Scientist: The target is an alkyl sulfatase C-terminal domain-containing protein from Bacillaceae, with this sequence: MQDWMKYFVEKLNRKESLKPLLRNASLSLVLTCQNESYYMELKNNRFSWRRMKDDDNPDIWLTGDMTSISLVMEGEFLLRKAKKNGSIQLEGSLRKILLLESLFFLSRSRSVPHTG

The starting design is a 93-residue minibinder: MKKKKEEKKKGKEEAEKEFEKVMEELEKEYDRHMEEFRKEARRILESKDDDDEDEVAREFEKVEYEAALDLVEVRLKFEDAEMEYAEKLEELD

Computed backbone of the complex, before any changes:
């Protein structure tokens, strides 16, 4: 899980086409998968990650199994659709959820994203 | 006193309904931009020869960047709507 997190965050930070979405934005989320919880943060135009602390209060809570989490984070399936069909648990304000969704959606390789 | 309190409560309920309507319309605008991106991405990948990977990458990256700019514009509208709602609630207090 940690190796995948490191790779994913590095991918987000490298991708030039995402820079307009990173600029002047703030976002924090806790990702829970396989009984592990990670805190991810967009601040100063850059993503970072660490293990969750008990007193964390993120903008978004995202929980799911590894298959569902991989699909949404790699942009293969939209966050809101995954929440609607029950494959993930997702809590947060609409604006923050849409920012996160757009970052995941545009982070994928050159392909047509799955519509769900 | 009950009349004044009820008028303030009714005003806050009306402001909330208008805010929710605006948020719904902005979500639809966001979805339209996402769909526009999907159509452009499909066009590029289906119309390109596999032998010119550098040109496909450049064109795809341009479309991604344009989509990101469109979504930033929607985000700014969300921020404006949230600010207007907060100001309206403050006026009703």
């Amino acid at each position: 899980m940690q190796d995948w997190m490191k790779y994913f965050v590095e991918k987000l930070n490298r991708k030039e086409s995402l820079k307009p979405l990173l600029r002047n934005a703030s976002l924090s989320l806790v990702l829970t998968c396989q009984n592990e919880s990670y805190y991810m943060e967009l601040k100063n135009n850059r993503f970072s990650w660490r293990r969750m602390k008990d007193d964390d209060n993120p903008d978004i809570w995202l929980t799911g199994d590894m298959t569902s989490i991989s699909l949404v984070m790699e942009g293969e399936f939209l966050l809101r659709k995954a929440k609607k069909n029950g494959s993930i648990q997702l809590e947060g304000s609409l604006r923050k959820i849409l920012l996160l969704e757009s970052l995941f959606f545009l982070s994928r390789s050159r392909s047509v994203p799955h519509t769900g | 006193m009950k009349k004044k309190k009820e008028e303030k409560k009714k005003g806050k309920e009306e402001a909330e309904k208008e805010f929710e309507k605006v948020m719904e319309e902005l979500e639809k605008e966001y979805d339209r931009h996402m769909e526009e991106f999907r159509k452009e991405a499909r066009r590029i990948l289906e119309s390109k020869d596999d032998d010119d990977e550098d040109e496909v990458a450049r064109e795809f990256e341009k479309v991604e960047y344009e989509a990101a700019l469109d979504l930033v514009e929607v985000r700014l509208k969300f921020e404006d709507a949230e600010m207007e709602y907060a100001e309206k609630l403050e006026e009703l207090d």

What does the site look like?

Colleague: The binder's two helices lie across a mostly helical surface. There the target offers nonpolar residues, including P20, L21, L94, L98, F105 and L106, and positively charged ones, including K15, R80, R95 and R110. All structures and outcomes here come from computation, with nothing measured experimentally.

Scientist: With the starting design as the current lead, what does E to D at position 82 do?

Colleague: It comes out behind in the prediction. D82 keeps the salt bridge to target R95, but binder E79 loses its hold on that arginine and binder F78 loses target L94. The shorter acid may satisfy R95 only at its neighbors' expense.

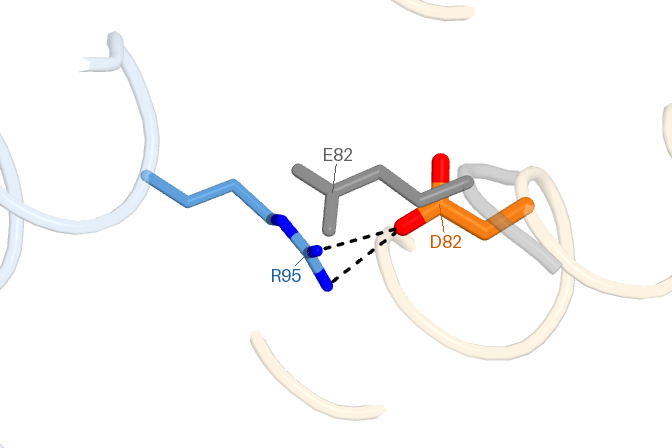
E to D at position 82 beside target R95, with the old side chain gray, the new one orange and target residues blue. Dashes in these pictures mark polar contacts in a single prediction; only those that persist from model to model count as bonds in the text.

Scientist: And E to D at position 27?

Colleague: That variant falls far behind in the prediction. E27 forms a salt bridge with target R80 and rests against target L94, whereas with D27 the binder cannot be placed reliably. The charge is unchanged, so reach probably matters.

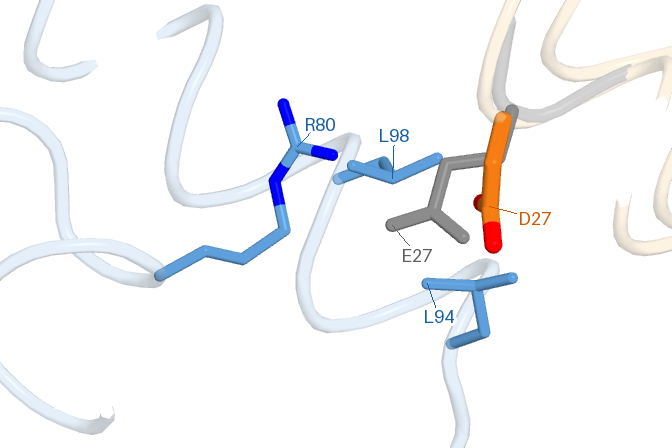
E to D at position 27, laid onto the earlier design's pose, with target R80, L94 and L98.

Scientist: What about M to I at position 34?

Colleague: The prediction puts it level with the current lead. Both side chains lie against target F105, which seems to accept either a flexible or a branched nonpolar partner. M34 stays.

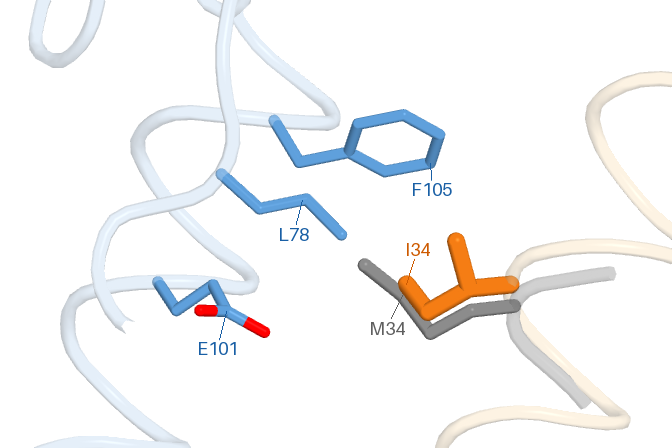
M to I at position 34, with target L78, E101 and F105.

Scientist: How does D to E at position 31 fare?

Colleague: It ends up behind in the prediction. The salt bridge to target R80 survives, but binder Y30 loses contact with R80 and its hydrogen bonds to the backbone of target L98 and S102. The longer acid may unsettle the local fit.

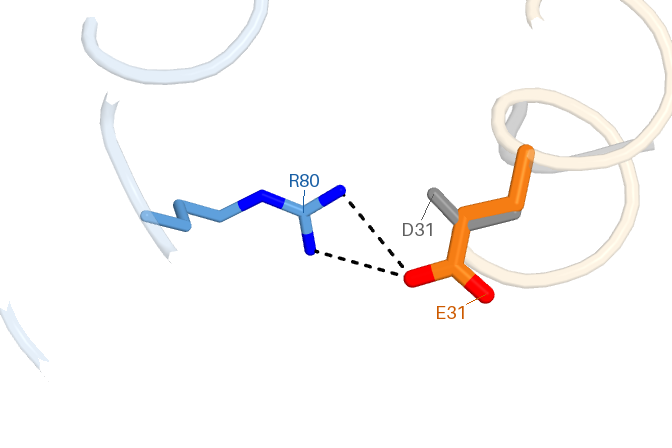
D to E at position 31, with target R80.

Scientist: Next, L to E at position 71?

Colleague: Far behind in the prediction. L71 only grazes target L21, S102 and L106, yet glutamate there leaves no trustworthy model of the complex. A likely reason is the cost of burying a charge in largely nonpolar surroundings.

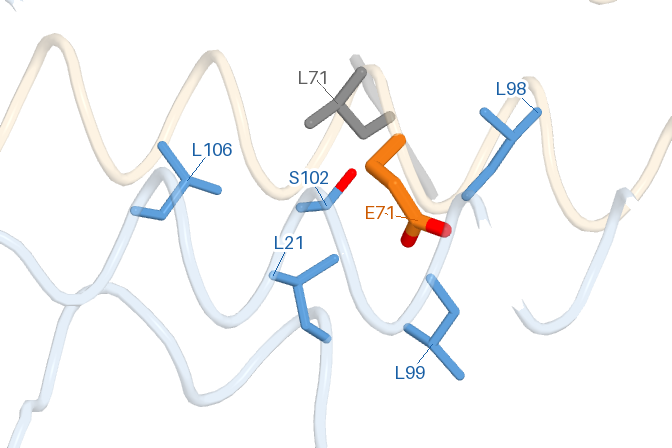
L to E at position 71, with target L21, L98, L99, S102 and L106.

Scientist: What about R to H at position 38 with V to I at position 56?

Colleague: The pair comes out behind in the prediction. R38 touches target T115, while H38 touches P113 instead. V56 skims target R110, and I56 has no consistent partner. Neither mutation can be singled out, and both are dropped.

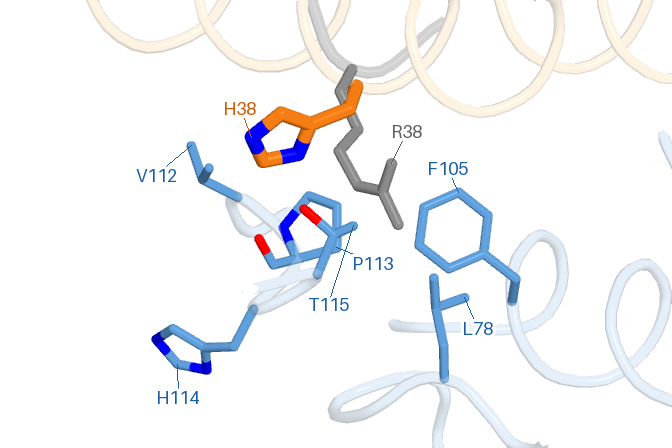
R to H at position 38, with target L78, F105 and V112 through T115.

Scientist: And E to Q at position 27?

Colleague: This variant lands behind in the prediction. Q27 still meets target L94, but the salt bridge to target R80 becomes a hydrogen bond, and binder F78 loses L94. Taken with the aspartate result, this suggests position 27 needs both length and negative charge.

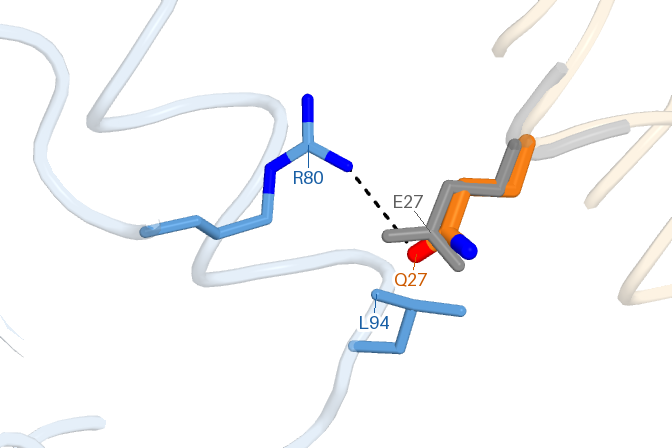
E to Q at position 27, with target R80 and L94.

Scientist: How about Y to F at position 30 with E to A at position 53?

Colleague: They come out even with the current lead and are not kept. F30 stays against target L98 and S102 but gives up the backbone hydrogen bonds and the contact with target R80. Position 53 brushes target R110 either way. The tyrosine hydroxyl looks dispensable here, so losing those bonds may not fully explain the result at position 31.

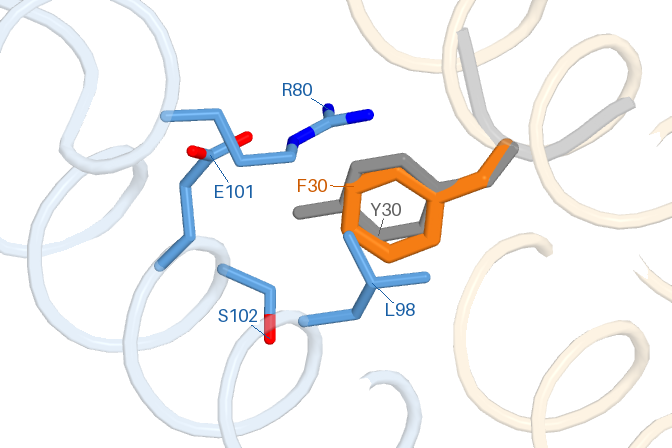
Y to F at position 30, with target R80, L98, E101 and S102.

Scientist: What happens with R to N at position 75?

Colleague: It comes out far ahead in the prediction and becomes the current lead. R75 hydrogen-bonds to the backbone of target L21 and R23, whereas N75 sits against target R95 and hydrogen-bonds to it. Binder V72 also gains target N24, and binder Y65 gains target S17. Swapping a long positive side chain for a small neutral one plausibly eases crowding and repulsion near the target's arginines.

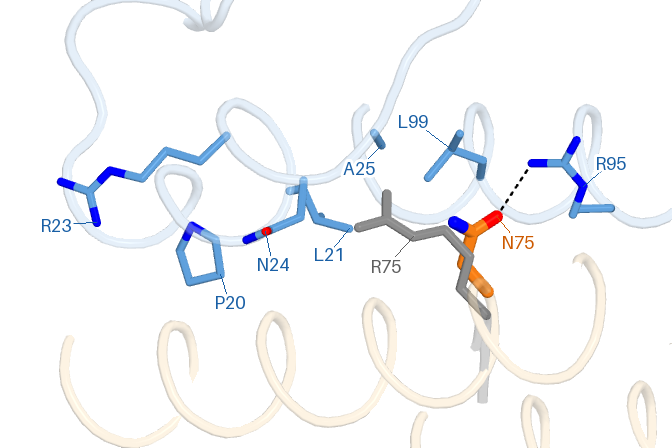
R to N at position 75, with target residues including L21, R23, N24 and R95.

Scientist: Then A to L at position 67 with F to M at position 78?

Colleague: The prediction puts this variant ahead, so both mutations join N75 in the current lead. A67 has no lasting target contact, while L67 reaches target F105 and L106. M78 keeps phenylalanine's partners, target L94, R95 and L98. Binder E64 gains target L106 as binder F37 loses it, and binder L71 settles against target S102. Leucine may fill a nonpolar gap, but the credit belongs to the pair.

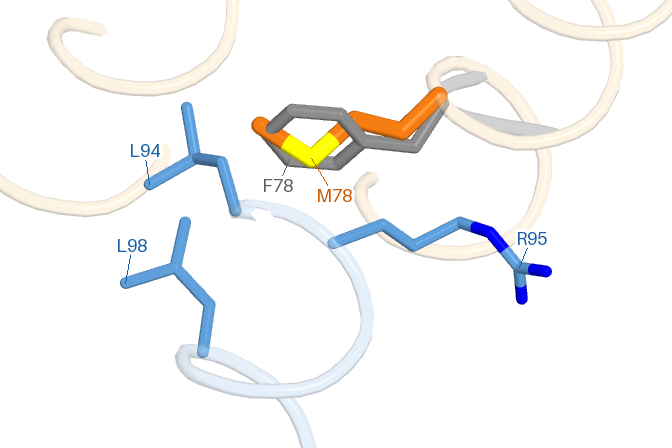
F to M at position 78, with target L94, R95 and L98.

Scientist: What about L to R at position 45 with E to L at position 79?

Colleague: It draws level in the prediction, so neither is adopted. L45 lies along target R110, S111 and V112, while R45 only skims V112. Position 79 touches target R95 with either residue, and binder E64 loses its packing against target S17. The contacts don't explain why these losses cost so little.

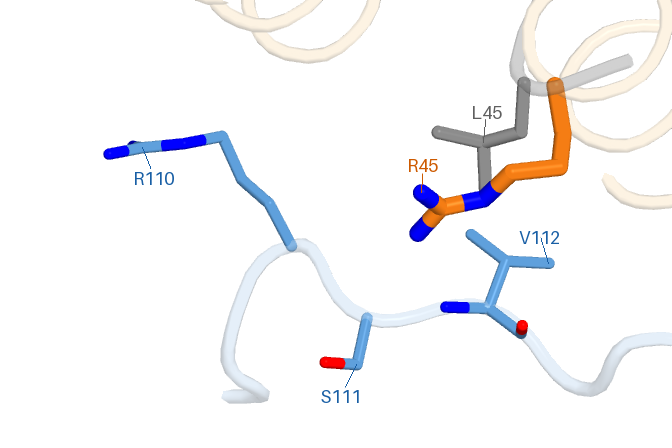
L to R at position 45, with target R110, S111 and V112.

Scientist: And E to R at binder position 16?

Colleague: The prediction is essentially unchanged, and the current lead stands. Neither side chain engages the target, which probably explains why reversing the charge is tolerated.

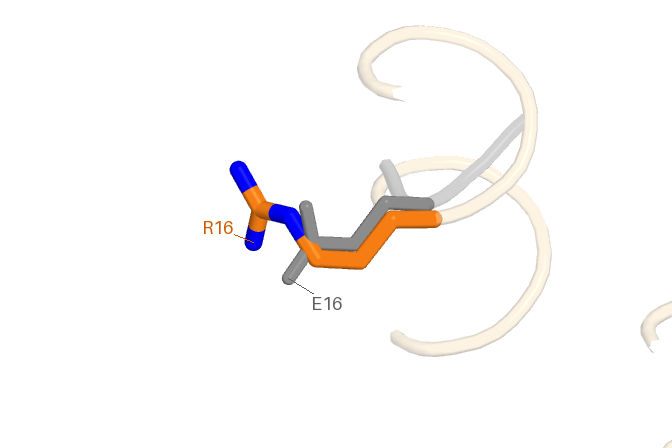
E to R at binder position 16, with no target residue close enough to be drawn.

Scientist: How does R to K at position 38 do?

Colleague: It ties in the prediction and is set aside. In the current lead R38 has no regular target partner, and K38 only brushes target L78 and V112. The charge is preserved and little else changes.

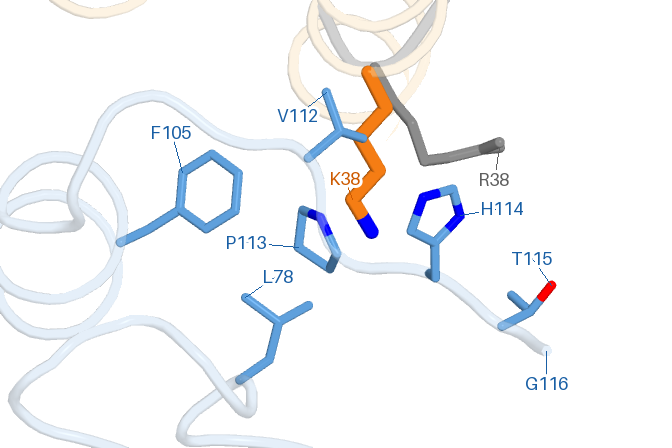
R to K at position 38, with target L78, F105 and V112 through G116.

Scientist: What of K to S at position 8 with F to H at position 37?

Colleague: Neither ahead nor behind in the prediction, so the current lead holds. Position 8 stays clear of the target. H37 meets target F105 as F37 does, so a more polar ring seems acceptable, although binder A68 loses target L21 and binder E64 no longer nestles against target S17.

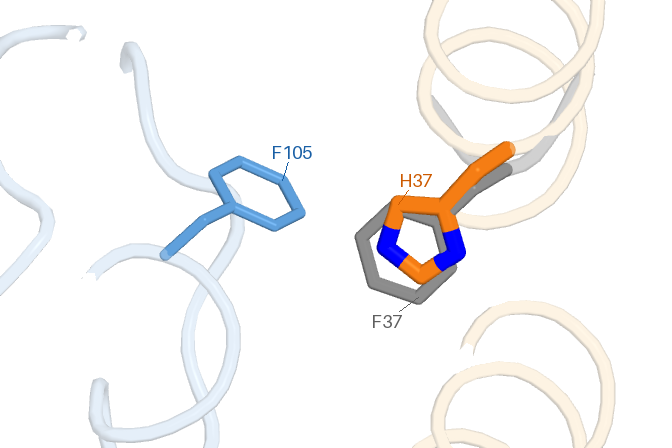
F to H at position 37, with target F105.

Scientist: And E to L at position 79 alone?

Colleague: That variant finishes level and is not carried forward. L79 lies against target R95 as E79 does, while binder L71 loses target S102. E79 has no salt bridge to R95 in the current lead, which may be why its charge is expendable.

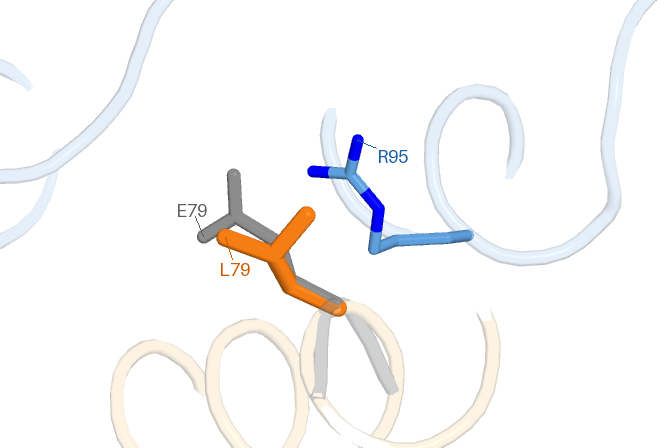
E to L at position 79, with target R95.

Scientist: What about E to R at position 16 with L to R at position 45?

Colleague: The prediction shows no real difference, and neither is retained. Binder R16 remains away from the target. R45 keeps target V112 but loses R110 and S111, and binder F60 also loses R110. Close contact with this loop appears to count for little.

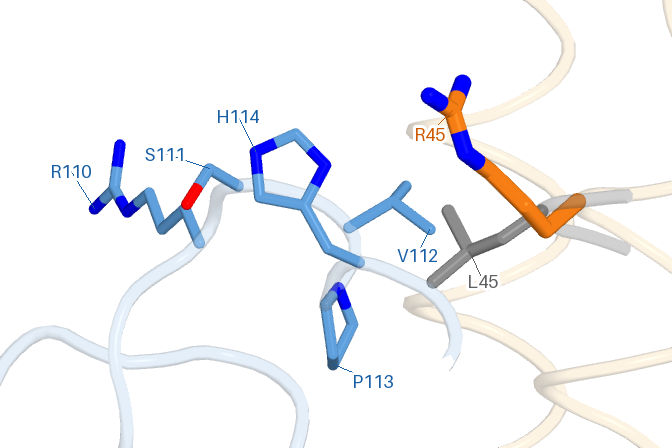
L to R at position 45, with target R110 through H114.

Scientist: And E to D at position 79 with E to Q at position 82?

Colleague: Together they come out behind in the prediction. D79 gains a salt bridge to target R95, and binder N75 gains a hydrogen bond to its backbone. However, Q82 keeps only a hydrogen bond where E82 has both packing and a salt bridge. Position 82 may be the better place for the charge, though the two effects cannot be separated.

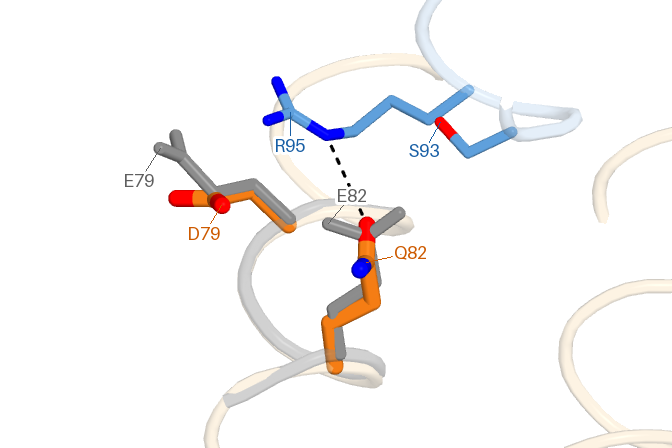
E to Q at position 82 and E to D at position 79, with target S93 and R95.

Scientist: Which design is best overall?

Colleague: The one carrying R to N at position 75, A to L at position 67 and F to M at position 78. It comes out far ahead of the start, with a confidently predicted interface, though whether it really binds is unknown. Its sequence is: MKKKKEEKKKGKEEAEKEFEKVMEELEKEYDRHMEEFRKEARRILESKDDDDEDEVAREFEKVEYELALDLVEVNLKMEDAEMEYAEKLEELD

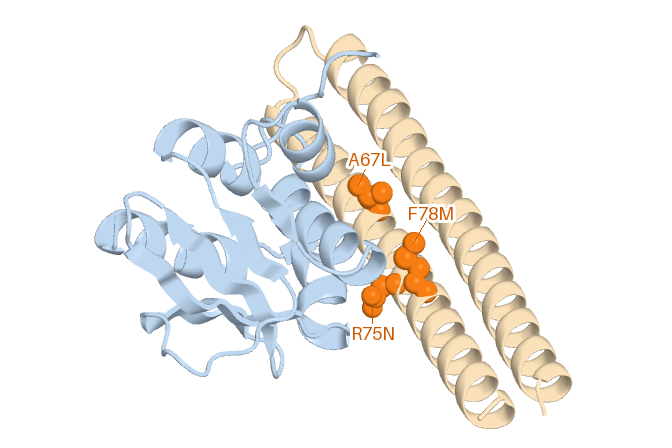
The whole final complex, with the target pale blue, the binder pale orange and side chains that differ from the start as orange spheres.

Scientist: So what does this target want from a binder?

Colleague: The predictions favor acids of the right length at its arginines: binder E27 and D31 for target R80, and binder E82 for target R95. Beside R95, they strongly prefer small, neutral asparagine to arginine at binder position 75.

They also favor nonpolar cover across the middle. That means binder L71 near target S102, and L67 against target F105 and L106 together with M78 against target L94 and L98. A ring at binder position 30 lies against target L98, and binder positions 34 and 37 meet target F105, each tolerating the similar residue tried. Binder positions 16, 45 and 79 look permissive.

What the predictions disfavor most is shortening binder E27 or putting an acid at position 71. Also avoid neutralizing E27, lengthening D31 or shortening E82, since keeping the same target partner does not guarantee as good a fit.